An isoleucine flanked by glutamates marks the binding site on this helical stretch of Streptococcus adenylosuccinate lyase, and a run of leucines continues from it into a short loop. The designed partner is a 94-residue minibinder that meets the site with its first and third helices.

Target sequence: MFSEQRRREEQALLAQDYALEQAEEKGLERGLERGRAEGIEKGREEGIEEGLKVGLVNLVHQGLLTSDVASQQLGMTVTEFESLL

Starting binder: SEEEEDEEEIREEVVEIILRIIRLILRILRLRRRRGGGPGVIKSLMKQVRKLIKELKEILKRNKDPYAEAAEHFLDSLEDLVDMLEEMMKKDSD

In silico complex, binder last:
Amino acid sequence: MFSEQRRREEQALLAQDYALEQAEEKGLERGLERGRAEGIEKGREEGIEEGLKVGLVNLVHQGLLTSDVASQQLGMTVTEFESLL
Amino acid sequence: SEEEEDEEEIREEVVEIILRIIRLILRILRLRRRRGGGPGVIKSLMKQVRKLIKELKEILKRNKDPYAEAAEHFLDSLEDLVDMLEEMMKKDSD
Repeated sequence: MFSEQRRREEQALLAQDYALEQAEEKGLERGLERGRAEGIEKGREEGIEEGLKVGLVNLVHQGLLTSDVASQQLGMTVTEFESLL
Repeated sequence: SEEEEDEEEIREEVVEIILRIIRLILRILRLRRRRGGGPGVIKSLMKQVRKLIKELKEILKRNKDPYAEAAEHFLDSLEDLVDMLEEMMKKDSD
């Protein structure tokens, strides 16, 4: 009689522990997926900005633009832009 | 000479178009980052970017400017960046 009640209690605790593990694993999986997607989006935006910066530096090297005009497009000082040359 | 003046005018036009394209791309990024402007506004700006790139390509084809090679390389890079930007817009609508 007491051993049957203890067995039921033990099985309930194991089922609860399993359910908590499944919920935690699912929550972690969703969190990692969401963080990865946000990181990729930010990386692409930063990559586009970096690509524009590199392109402007190259155009100044080729003599098509001045550092003054290029720095204005990027919202930086001429001194900051010229450090990239 | 008239030939030197014509080349200078073409170079100035090339530079002006390049700057307009850059300003539009930066505006799209700013709108996206601040969640400003709806999808229709950003799509309209993207269309303007594609049109300006096409116009610049036509100018460079017709004019053998010593700087045409640099401008063409820049345009190739811009097209890659615009393709990336369009992919980001598609994901936003999903």

All structures and effects on binding are computed, not measured, and may be mistaken. Each design makes two binder mutations in the template, the best design so far, and is compared with it.

## Design 1: I18V and L29N

In the starting binder, I18 rests against target L59, while L29 lies across target E45, I48 and E49. With both mutated, predicted binding is much weaker. V18 only grazes L59, and N29 keeps I48 alone. Lost nonpolar coverage is a plausible cause, though the share of each mutation is unknown.

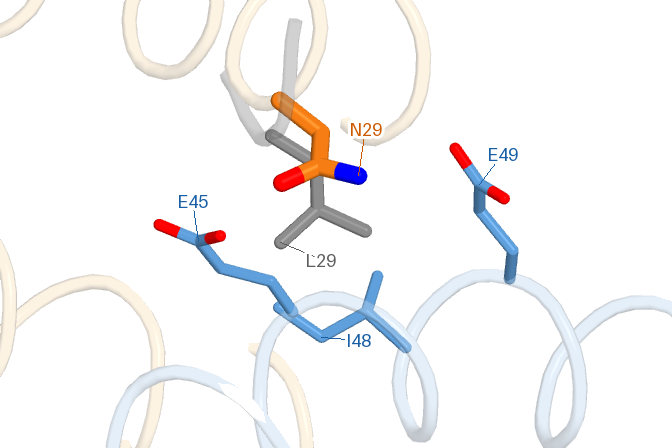
L29N beside target E45, I48 and E49, with the old side chain gray, the new one orange and target residues blue. Throughout, dashed lines are the polar contacts of just the one model drawn; a bond that most other predictions lack is treated as absent in the text.

## Design 2: L19R and L81V

Binder L19 touches target L65, V69 and Q73, and binder L81 covers target I48, G51 and L52. The design scores below the template. R19 retains only V69, and V81 only I48. Placing a charge by a largely nonpolar patch may be costly, as may shortening residue 81.

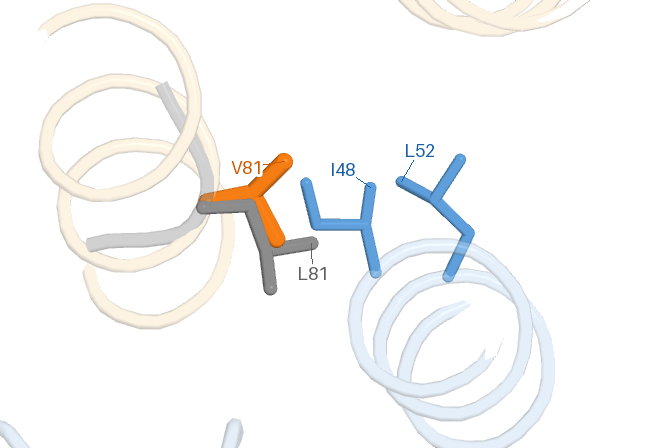
L81V near target I48 and L52, with the old binder laid onto the new pose.

## Design 3: L26R and L81Y

Binder L26 contacts target L52, which binder L81 also meets along with I48 and G51. These mutations are expected to enhance affinity, and the design becomes the template. R26 keeps L52, reaches target L74 and hydrogen-bonds to the backbone of target Q73. Y81 covers the same residues as the leucine. The new hydrogen bond could explain the gain, as could a broad ring lying over a glycine, which leaves room by having no side chain.

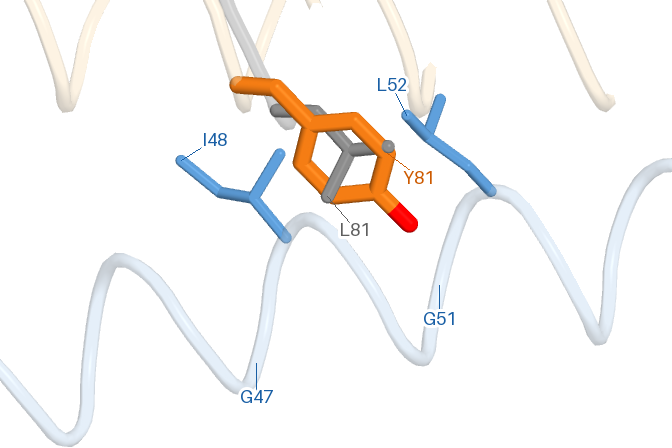
L81Y against target G47, I48, G51 and L52.

## Design 4: I25L and A70K

Binder I25 is at the fringe of target I48 and L52, and binder A70 sits against target Q62. Predicted binding is essentially unchanged, so the template stays. L25 settles onto L52 and K70 keeps Q62, but binder I18 loses target L59. Gains and losses may cancel.

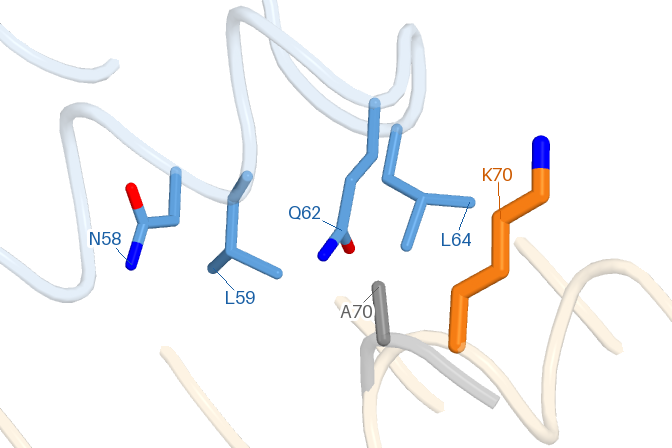
A70K among target N58, L59, Q62 and L64.

## Design 5: V14E and L19V

Binder V14 only brushes target L64, while L19 now touches target V69 and Q73. The pair is expected to help and is carried forward in the new template. E14 remains peripheral, and V19 keeps just Q73. Nearby, binder I18 shifts from target L59 to L64, and binder F74 gains target L56. The mutated residues' own contacts do not explain the gain, which may come from a slight reseating of the helices.

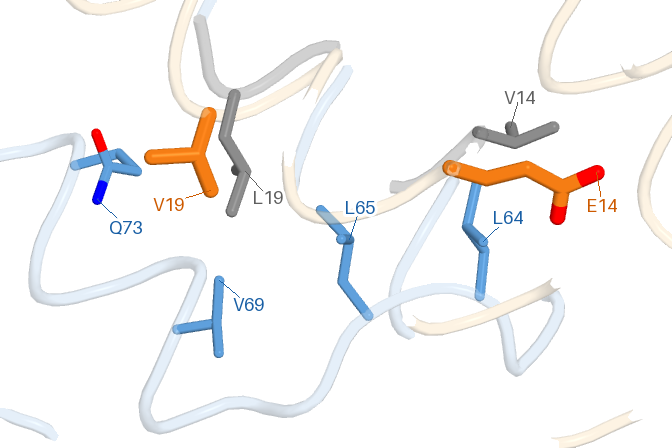
L19V and V14E with target L64, L65, V69 and Q73.

## Design 6: I25T and Y81E

Binder I25 makes marginal contact with target I48 and L52, whereas Y81 covers both, plus G51. This design is expected to reduce affinity sharply. T25 stays marginal. E81 forms a salt bridge with target R44 but leaves G51 and L52, and binder M84 loses I48. The bridge probably cannot repay the cost of a carboxylate beside nonpolar surface, although T25 may contribute to the loss.

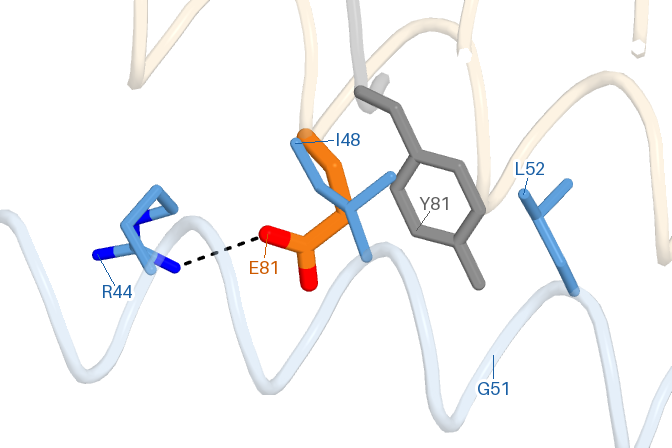
Y81E with target R44, I48, G51 and L52.

## Design 7: R32H and Y81W

Binder R32 forms salt bridges with target E41 and E45, and Y81 spans target I48, G51 and L52. Predicted binding is weaker. H32 offers a hydrogen bond to E41 in place of the bridges, and W81 touches only I48, which binder L29 and M84 both lose. Poorer charge pairing and disturbed packing are both possible causes.

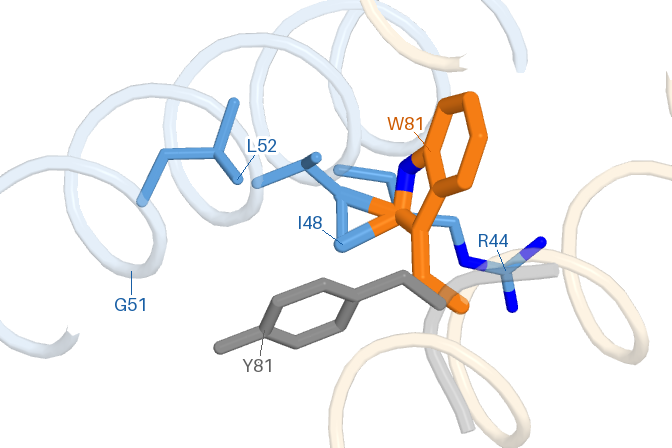
Y81W near target R44, I48, G51 and L52.

## Design 8: L29H and Y81W

The same replacement of Y81 now accompanies mutation of binder L29, which lies over target E45, I48 and E49. The design scores about level with the template, which is retained. H29 keeps I48. W81 this time contacts E45 and I48 and hydrogen-bonds to the backbone of target R44 and E45. Tryptophan thus seems tolerable here, depending on its neighbors.

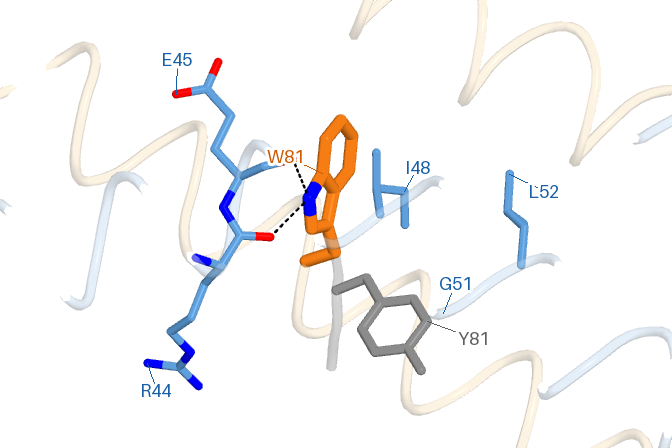
Y81W with target R44, E45, I48, G51 and L52.

## Design 9: V15A and K43I

Binder V15 leans on target L64 and L65, while K43, in the second helix, has no lasting target contact. No clear change in affinity is expected, and neither mutation is kept. A15 draws back from both leucines, and I43 stays off the interface. The valine's contacts may matter little.

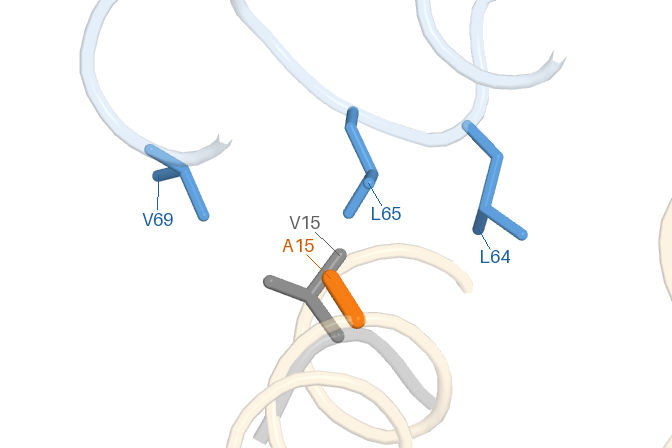
V15A beside target L64, L65 and V69.

## Design 10: R11Y and F74W

Binder R11 touches target L64, and F74 lies over target G55, L56 and L59. Together the mutations are expected to hurt. Y11 leaves the target. W74 keeps the old contacts, adds target L52 and hydrogen-bonds to the backbone of G51, but binder Y81 loses L52 and M84 loses target I48. The larger ring may displace its neighbors, or the lost contact at position 11 may count.

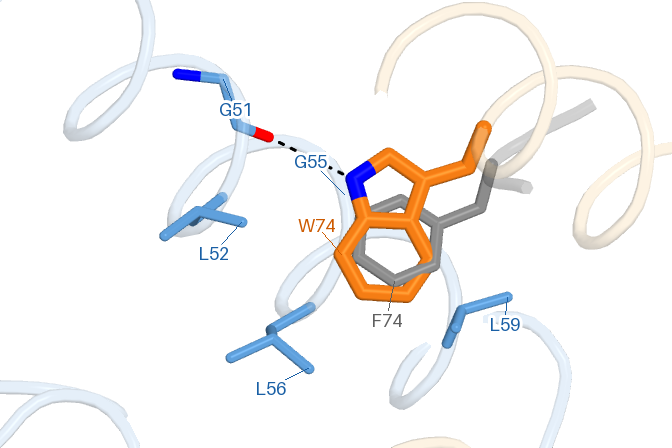
F74W over target G51, L52, G55, L56 and L59.

## Design 11: L29Y and A70Q

Binder L29 meets target E45, I48 and E49, and A70 meets target Q62. The result scores below the template. Both new residues preserve these contacts, and Q70 adds a hydrogen bond to target N58. Binder Y81 loses target G51 and R33 its bridge to E49, but similar losses are tolerated in design 8, so the contacts leave the drop unexplained.

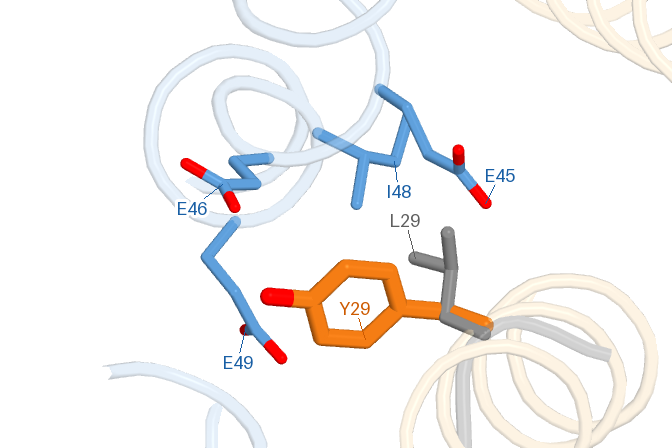
L29Y near target E45, E46, I48 and E49, with the old binder laid onto the new pose.

## Design 12: L29M and Y81Q

Binder L29 and Y81 share target I48, the former also touching E45 and E49, the latter G51 and L52. Predicted binding holds roughly steady, and the template stands. M29 keeps E45 and I48, and Q81 keeps I48. Binder I22 picks up target L52, perhaps compensating for the missing ring.

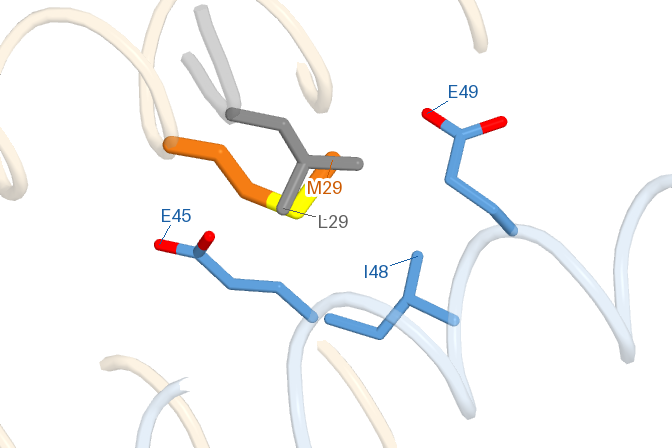
L29M against target E45, I48 and E49.

## Design 13: V19E and Y81L

Binder V19 contacts target Q73, and Y81 covers target I48, G51 and L52. The design falls far below the template in predicted binding. E19 touches target V69 and Q73, while the restored L81 reaches only I48. Since glutamine at 81 keeps as little without penalty, suspicion falls on the charge at 19, echoing design 2, though neither design isolates it.

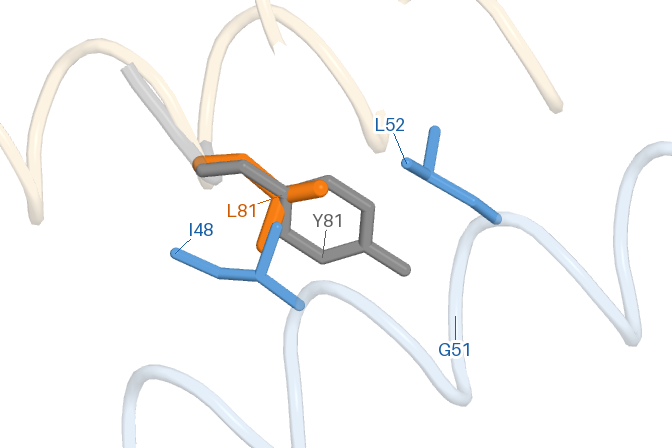
Y81L beside target I48, G51 and L52.

## Design 14: E14W and R23S

Binder E14 sits at the edge of target L64, and R23 hydrogen-bonds to target Q73. A large loss of affinity is expected. W14 takes up L64 as binder V15 and I18 lose it, and S23 scarcely reaches Q73. The R23 bond also disappears in designs 8, 9 and 12 without penalty, so crowding by tryptophan or some other role of the arginine is a likelier cause.

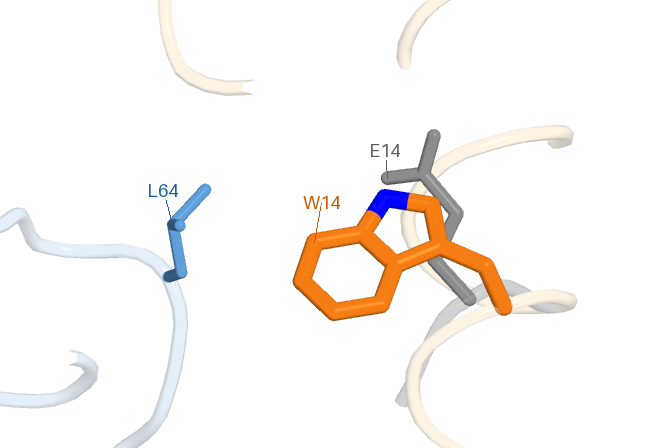
E14W next to target L64.

## Design 15: R11H and R32Y

Binder R11 rests on target L64, and R32 pairs with target E41 and E45. The design scores on a par with the template and is not adopted. H11 hydrogen-bonds to the L64 backbone. Y32 lies along both glutamates and hydrogen-bonds to E41. Binder R33 and R35 form new bridges to E45 and E41, respectively, probably standing in for R32.

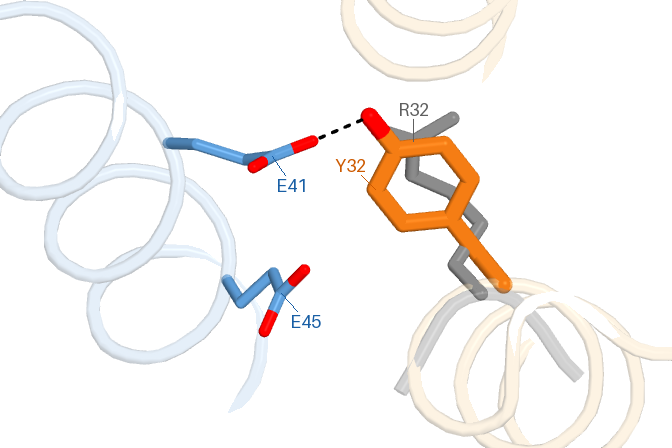
R32Y with target E41 and E45.

## Design 16: L29R and Y81T

Binder L29 spans target E45, I48 and E49, and Y81 spans target I48, G51 and L52. The mutations are expected neither to help nor to hurt appreciably, leaving the template in place. R29 forms salt bridges with both glutamates and still touches I48, the only contact T81 retains. Better charge pairing may offset the smaller side chain at 81.

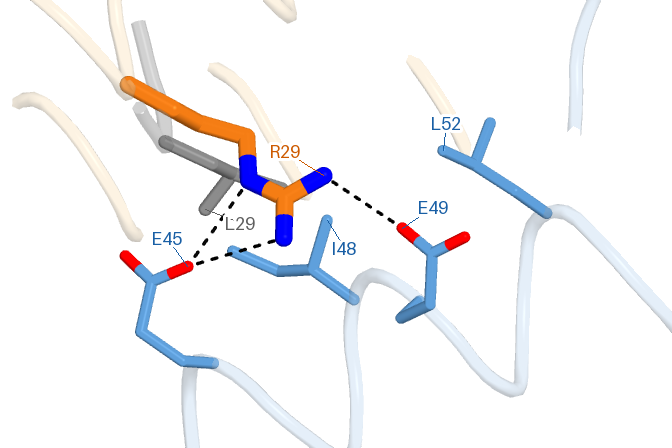
L29R among target E45, I48, E49 and L52.

## What the predictions favor

The best design overall is design 5, which carries V14E, L19V, L26R and L81Y. Its predicted binding is much stronger than that of the starting binder, and its interface is modelled with confidence.

Final binder: SEEEEDEEEIREEEVEIIVRIIRLIRRILRLRRRRGGGPGVIKSLMKQVRKLIKELKEILKRNKDPYAEAAEHFLDSLEDYVDMLEEMMKKDSD

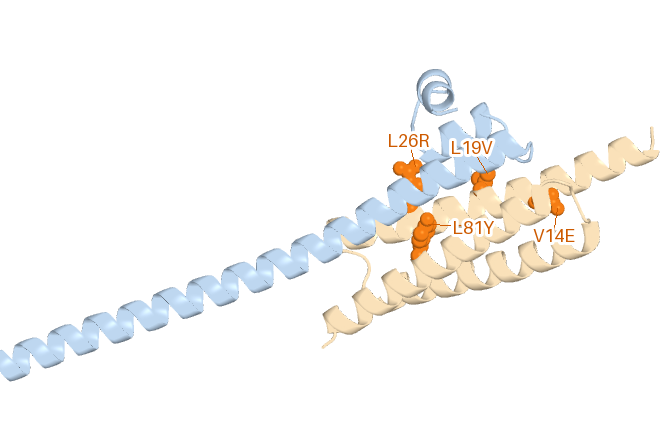
The final complex, with the target pale blue, the binder pale orange and side chains that differ from the start as orange spheres.

The predictions favor nonpolar coverage along the target helix. Binder L29, Y81, M84 and L85 surround target I48, Y81 and F74 lie over target G51 and G55, and I22 meets target L56. Binder V15, I18 and Y67 cover L64 in the target loop. Positions 29 and 81 accept several side chains in suitable combinations, but none improves on leucine and tyrosine.

Positive charge suits the target's acidic flank, where binder R32 pairs with E41 and E45, and R26 and R33 with E49. R26 also bonds to the backbone of target Q73, beside which a small nonpolar residue is favored at binder position 19.

The predictions argue against charge at 19, glutamate at 81, tryptophan at 14 or 74, and trimming 18 and 29 together. Because every mutation is made with a partner, these cautions apply most firmly to the combinations tested.